The target is a putative gamma-glutamylcyclotransferase from Methylococcus.

Target sequence: MRLSCFPRAKSRMDGLSHNFVFIRRTQLQTSLFAYGTLQLPEVMAAVTGRTFAAVPAWLFDHARYRLRHRIYPGLRRETGAVTAGTLFLGLDPQALARLDRFEDGFYTRTGVMVSTVELGCQPAQVYLIPPCSEHLLVYRGWSLDDFIRTHASAYVRRCRRQFR

Starting minibinder sequence: MSAKENLREVLKKIIEAEESIVKKIKKHLAENIDFDLVDKYIKKYLGDEDKELKEKYEKAKKELKSL

Folding the sequences together gives this model.
């Protein structure tokens, strides 16, 4: 009996072969929870070359802090904390790859659940400071408004130069 | 689920988080919540509804801002 066309294992995904019809394709979309400078549309566009639909969101049990020697923040797991941000929708794999190159190597991208008013609870990717990099945190608040006022114009120009 | 129900859930979770944040005396974390955004949603979606929930939220917000 020949099984060559049933790659296995995967009838579950319809044998992956069925899931290949829609999964490997341009249909794969990811949401990103941004809590720092990426919340600015100009920064997101400078890095990814694209714009994405976005809604406000909150990430519970995580806290945003300043980073040592940086004008952008970090986020860590912290029970009881609450962090507001922006949920960007519909990121394609290329956009994520550009974001992975943009973010400093001390971040880890991971899955979380965020809360939104418009869309309810949503899965998202987020860039965190892992425990091994927590020495980079300065336990003081980081403000998007302060960043916009003092750094954003120069930062956007820098991002555009790096991601032409 | 409706936007009203989603907002009610966010408010309840902020109220719950206030107890933890205040107990830990971590004033910088209150700024991360973005109360102006929450207040804008309350005005947009709740109007005069949910008086008790909104009062609990306002109390939590006052405590968090006083850190």
């Amino acid at each position: 009996m020949r099984l060559s066309c049933f790659p296995r294992a995967k009838s579950r995904m319809d044998g992956l072969s069925h899931n290949f019809v829609f999964i490997r394709r341009t249909q794969l979309q990811t949401s990103l929870f941004a809590y720092g400078t990426l919340q600015l549309p100009e920064v997101m566009a400078a890095v990814t070359g694209r714009t994405f639909a976005a809604v406000p969101a909150w990430l519970f049990d995580h806290a945003r802090y300043r980073l040592r020697h940086r004008i952008y923040p970090g986020l860590r797991r912290e029970t009881g904390a609450v962090t507001a941000g922006t949920l960007f929708l519909g990121l394609d794999p290329q956009a994520l790859a550009r974001l992975d190159r943009f973010e400093d190597g001390f971040y880890t991208r991971t899955g979380v659940m965020v809360s939104t008013v418009e869309l309810g609870c949503q899965p998202a990717q987020v860039y965190l400071i892992p425990p091994c990099s927590e020495h980079l945190l300065v336990y003081r608040g980081w403000s998007l408004d302060d960043f916009i006022r003092t750094h954003a114009s120069a930062y956007v120009r820098r991002c555009r130069r790096q991601f032409r | 689920m409706s936007a009203k129900e989603n907002l009610r859930e966010v408010l309840k979770k902020i109220i719950e988080a206030e107890e933890s944040i205040v107990k830990k005396i971590k004033k910088h974390l209150a700024e991360n919540i973005d109360f102006d955004l929450v207040d804008k949603y309350i005005k947009k979606y709740l109007g005069d509804e949910d008086k008790e929930l909104k009062e609990k939220y306002e109390k939590a917000k006052k405590e968090l801002k006083s850190l």

All structures and binding effects described here are computed predictions, not measurements.

Round 1 tests L37F/Y41H, and the predicted verdict is strongly destabilizing for binding. In the starting binder, both residues sit on helix 3 against the target's P56 and W58, and Y41 also reaches the target's V117 and hydrogen bonds to its E118. The variant cannot be placed reliably. Phenylalanine may be too bulky, or histidine too short and polar, but the pair does not separate these possibilities. The starting design remains the current lead.

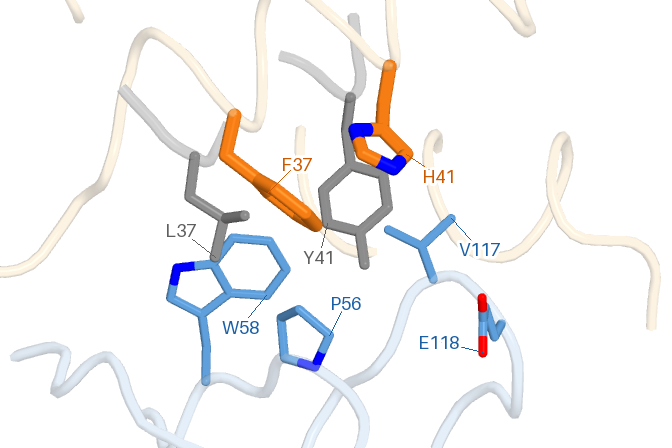
L37F/Y41H near the target's P56, W58, V117 and E118, with old side chains gray, new ones orange and target residues blue. Only one of the repeated predictions is pictured each time, with dashes for its possible hydrogen bonds; some don't hold up in repeat predictions, and the text doesn't count them.

In round 2, assuming the binder acquires L7K/N32G, the complex is expected to be less stable. On helix 1, K7 still meets the target's V117, as leucine did. On helix 2, N32 lies against the target's R64 and hydrogen bonds to both its side chain and backbone; glycine gives this up, keeping only a backbone hydrogen bond with the target's A84. The binder's N6 also loses its contacts. Either mutation could be responsible, and neither is kept.

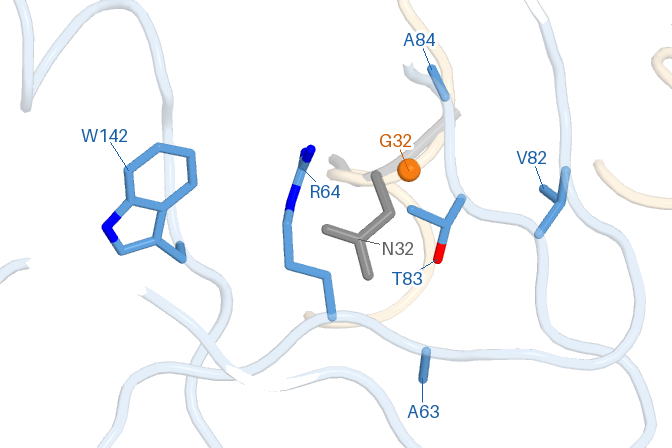
N32G with the target's R64, T83, A84 and neighboring residues.

Adding I14Y in round 3 should make binding weaker. On helix 1, I14 rests against the target's F60. Tyrosine instead meets the target's W58 and V82 and hydrogen bonds to W58, while the binder's I33 loses its backbone hydrogen bond to that tryptophan. The new bond seems to displace an existing one, a reminder to check what an added contact costs.

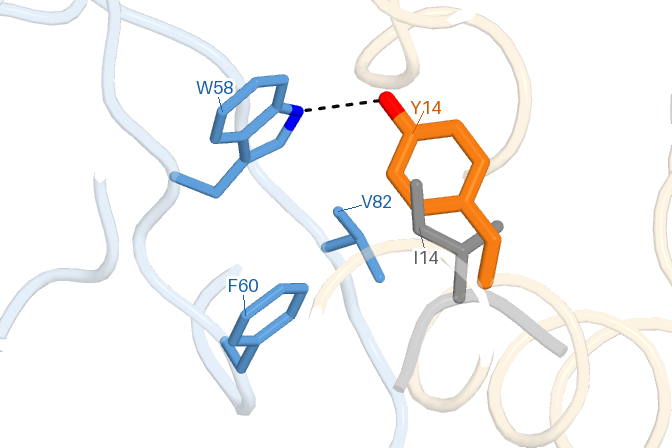
I14Y with the target's W58, F60 and V82.

Round 4 brings L37M, which is predicted to outperform the current lead. Methionine touches the same target residues as leucine, P56 and W58, so the contacts alone do not explain the gain. Its unbranched, flexible side chain may fit more closely against the two rings. L37M is carried forward.

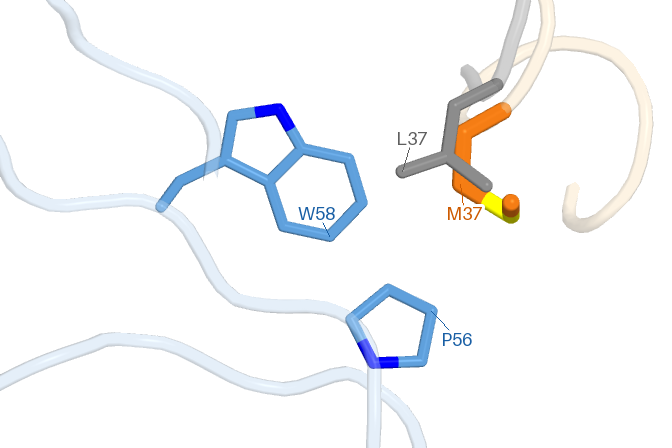
L37M with the target's P56 and W58.

Swapping in Y45Q in round 5 is expected to leave a weaker binder. In the current lead, this helix 3 tyrosine covers the target's V117 and hydrogen bonds to its E118. Glutamine only grazes V117 and makes no such bond. The ring probably matters for both its nonpolar surface and the reach it gives the hydroxyl, and Y45 stays.

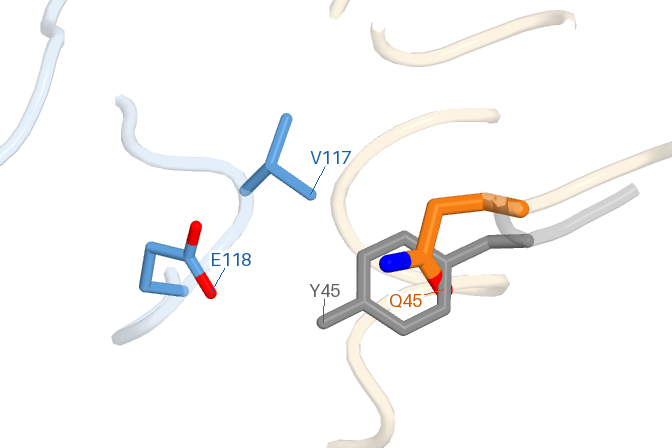
Y45Q with the target's V117 and E118.

With K13E/D34S in round 6, predicted affinity falls relative to the current lead. On helix 1, glutamate lies against the target's F60, as lysine did. In a binder loop, D34 brushes the target's W58 and A84, while serine brushes only A84. The binder's N32 also stops nestling against the target's R64. An aromatic face generally suits a positive charge better than a negative one, but K13E is not tested alone. Both mutations are dropped.

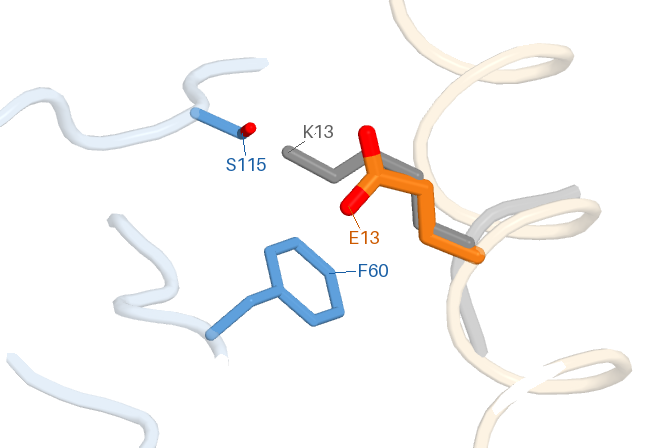
K13E with the target's F60 and S115.

Round 7 tests N6D/K13Y, which is computed to be strongly destabilizing for binding. On helix 1, N6 hydrogen bonds to the backbone of the target's V117 and touches its G120, while K13 meets the target's F60. No dependable bound structure emerges for the variant. Aspartate lacks asparagine's hydrogen bond donor, and tyrosine may crowd F60, so either could contribute.

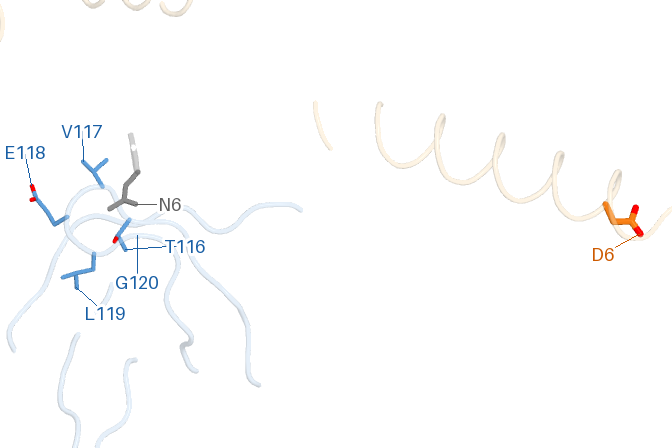
N6D laid onto the earlier design's pose, with the target's loop from T116 to G120.

If the binder acquires L67Q in round 8, the complex is predicted to be less stable. Neither residue at this C-terminal position makes lasting contact with the target. Even so, the binder's N32 loses its packing against the target's R64, and the binder's Y45 loses its hydrogen bond to the target's E118. An effect on the binder's own fold is possible, though local contacts offer no explanation.

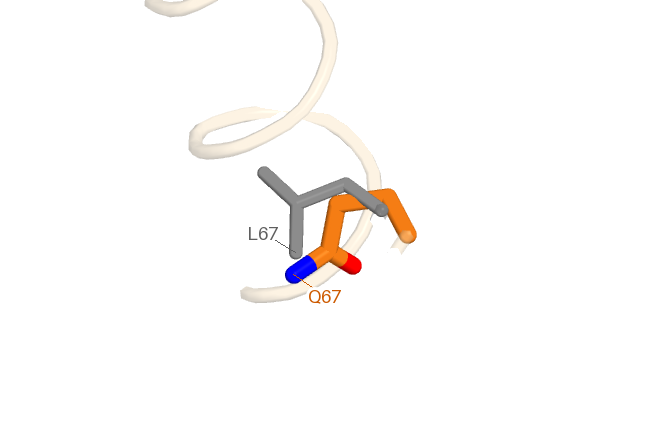
L67Q, with no target residue close enough to be drawn.

Adding Y41I in round 9 should weaken binding. Isoleucine preserves contact with the target's P56, W58 and V117, but loses both the packing and the hydrogen bond with its E118. Elsewhere, the binder's K24 gains a salt bridge to the target's E78, while the binder's K26 approaches the like-charged R76 of the target. The inference is that this site favors tyrosine's size and reach, which histidine in round 1 also lacks.

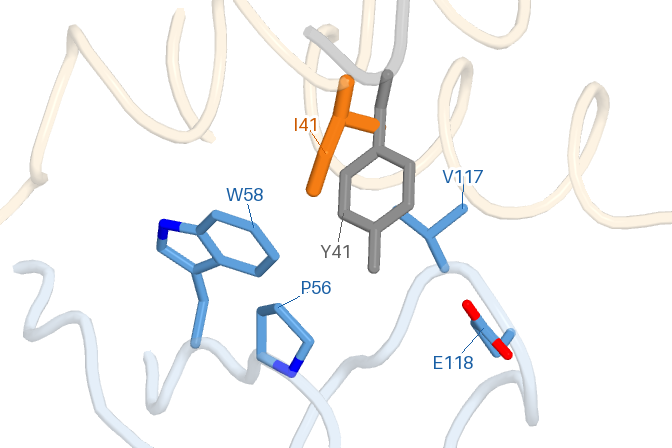
Y41I with the target's P56, W58, V117 and E118.

Round 10 brings L7Y, which is predicted to underperform the current lead by a wide margin. Leucine makes a nonpolar contact with the target's V117, and with tyrosine the binding position becomes uncertain. A large ring may not fit here, or may disturb the binder's helices. Together with the lysine variant of round 2, this suggests keeping a medium-sized aliphatic side chain.

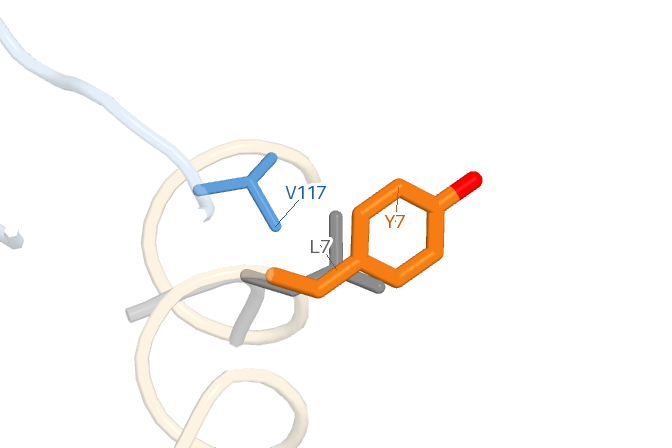
L7Y with the target's V117.

Swapping in H28F in round 11 is expected to leave the binder about as good as before. In the current lead, this helix 2 histidine touches the target's Y65. Phenylalanine keeps that contact and extends to the target's Y139, R140 and G141. Wider contact brings no clear predicted benefit, and the mutation is not adopted.

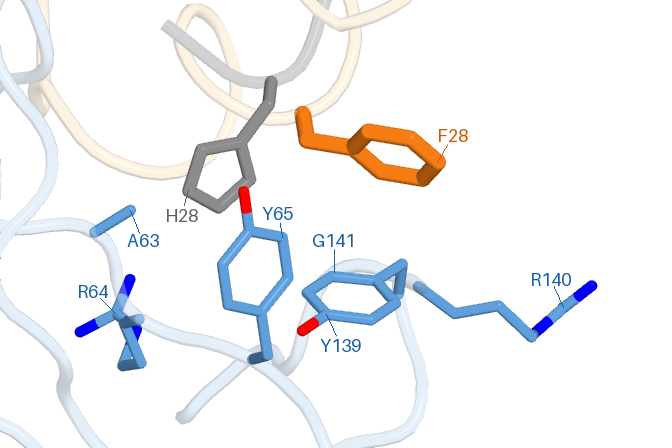
H28F with the target's Y65, Y139, R140, G141 and nearby residues.

With H28V in round 12, predicted affinity rises relative to the current lead. Valine keeps the target's Y65 and adds its R140 and G141. The binder's A3, I21 and I25 gain contacts with the target's V117, A81 and E78, respectively, while the binder's I14 leaves the target's F60. Since phenylalanine is also nonpolar yet gives no gain, valine's small size may be what lets the binder settle differently. H28V joins L37M in the current lead.

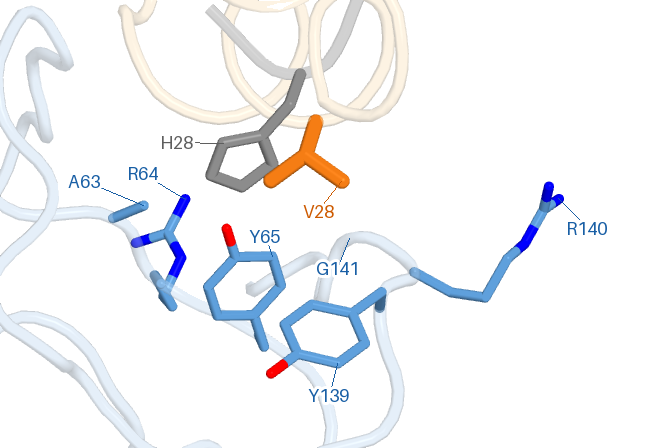
H28V with the target's Y65, R140, G141 and nearby residues.

Round 13 tests I33F, and the predicted verdict is strongly destabilizing for binding. On helix 2, phenylalanine retains isoleucine's contact with the target's V82 and its backbone hydrogen bond to the target's W58. The changes lie elsewhere: the binder's I21 and I25 lose their new contacts, and its L29 shifts from the target's V82 to Y65. The larger ring plausibly pushes this stretch of the binder out of place, so I33 stays.

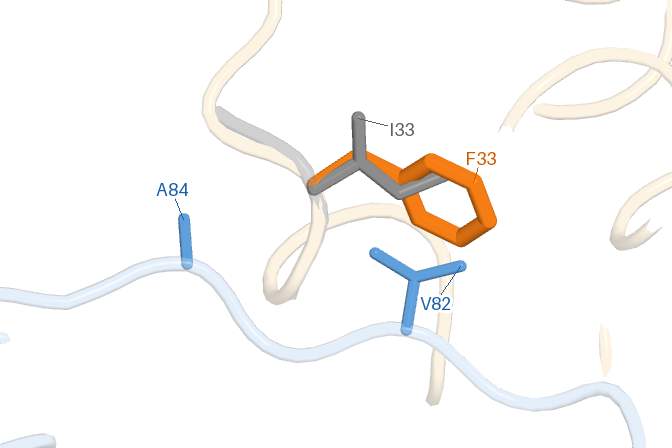
I33F with the target's V82 and A84.

In round 14, assuming the binder acquires A3P/K23E, the complex is expected to be much more stable. Proline, at the start of helix 1, touches the target's V117 as alanine did. Position 23, in a binder loop, makes no persistent target contact with either side chain. The binder's I21 gains the target's G80, and the binder's Y45 settles against the target's E118, although the binder's Y41 loses its hydrogen bond there.

These modest shifts do not account for so large a gain. Proline is well tolerated in a helix's first turn and may stiffen it, while the charge reversal may ease repulsion in a lysine-rich stretch. Neither can be credited alone, and both are carried forward.

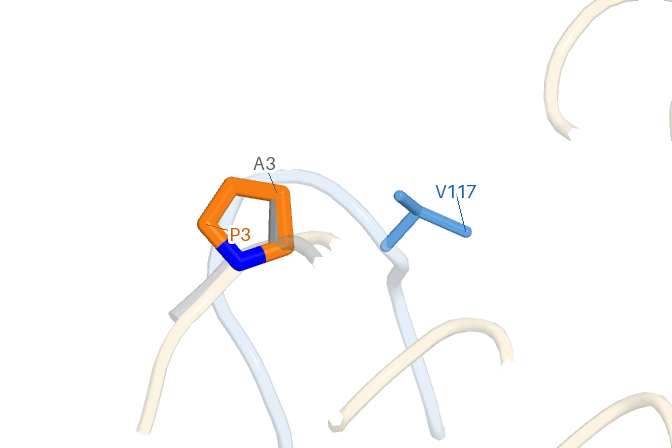
A3P with the target's V117.

Adding A17P in round 15 should make binding much weaker. Alanine lightly touches the target's G80 and V82, and proline loses even that. The binder's I21, L29 and N32 lose packing against the target's A81, V82 and T83, respectively, though the Y41 hydrogen bond returns. Unlike position 3, position 17 lies well along helix 1, where proline's missing amide hydrogen probably disrupts the helix and shifts what follows.

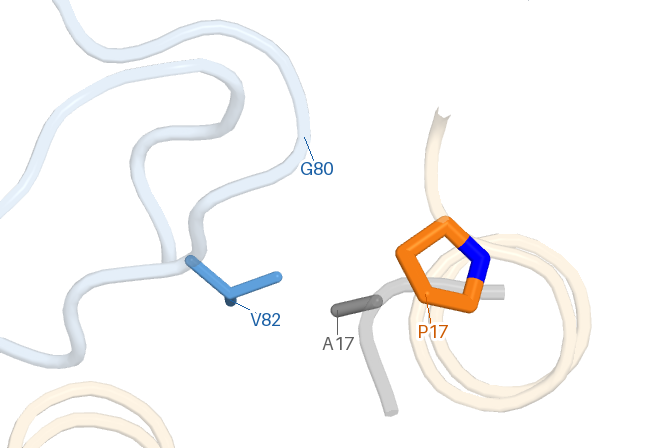
A17P with the target's G80 and V82.

Round 16 brings E31F/Y45M, which is predicted to fall far short of the current lead. On helix 2, E31 touches the target's G141, while Y45 lies across the target's V117 and E118 and hydrogen bonds to the latter. The variant has no trustworthy placement. Losing the tyrosine is consistent with round 5, but the bulky phenylalanine could also be responsible. Neither mutation is kept.

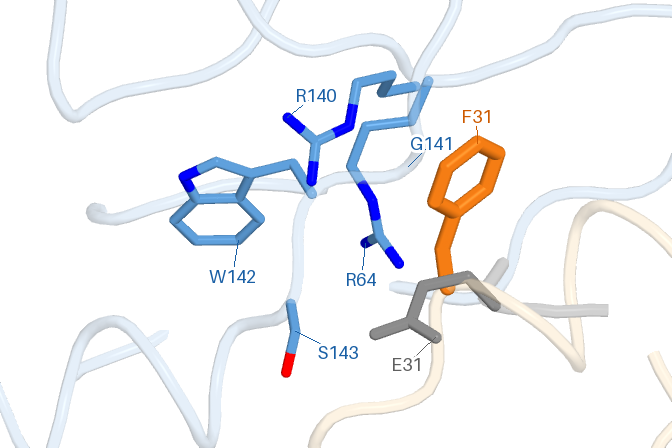
E31F laid onto the earlier design's pose, with the target's R64 and R140 to S143.

The best design overall comes from round 14 and carries A3P/K23E/H28V/L37M. It is predicted to bind far better than the starting design, with a confidently modelled interface.

Final sequence: MSPKENLREVLKKIIEAEESIVEKIKKVLAENIDFDMVDKYIKKYLGDEDKELKEKYEKAKKELKSL

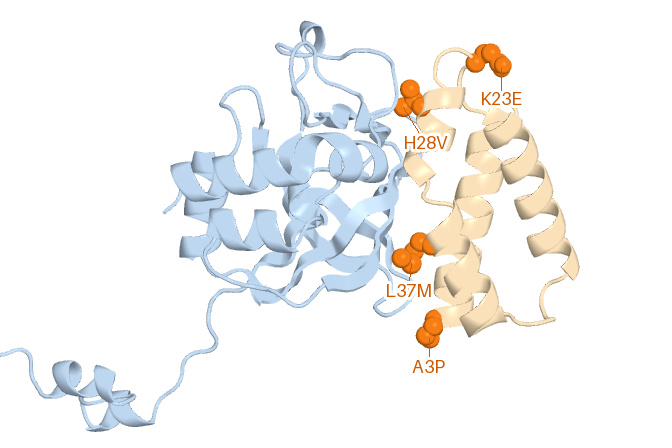
The whole final complex, with the target pale blue, the binder pale orange and the side chains that differ from the start as orange spheres.

The predictions favor a binder that covers the target's P56, W58 and V117 with well-fitted nonpolar surface. On binder helix 3, that means flexible methionine at 37, valine at 38, and tyrosines at 41 and 45 that reach the target's E118, with the binder's K44 adding a salt bridge. On helix 1, they favor keeping leucine at 7 beside the target's V117, asparagine at 6 to bond with that residue's backbone, and lysine at 13 against the target's F60, though the evidence for 6 and 13 comes from paired mutations. P3 and E23 are supported only together.

On binder helix 2, the predictions favor a small nonpolar residue at 28 against the target's Y65 and R140, isoleucine at 33 against its V82, and probably asparagine at 32 to hydrogen bond with its R64 and T83. They disfavor aromatic replacements at binder positions 7, 14 and 33, smaller substitutes for the two interface tyrosines, proline at 17, and glutamine in place of the distant L67.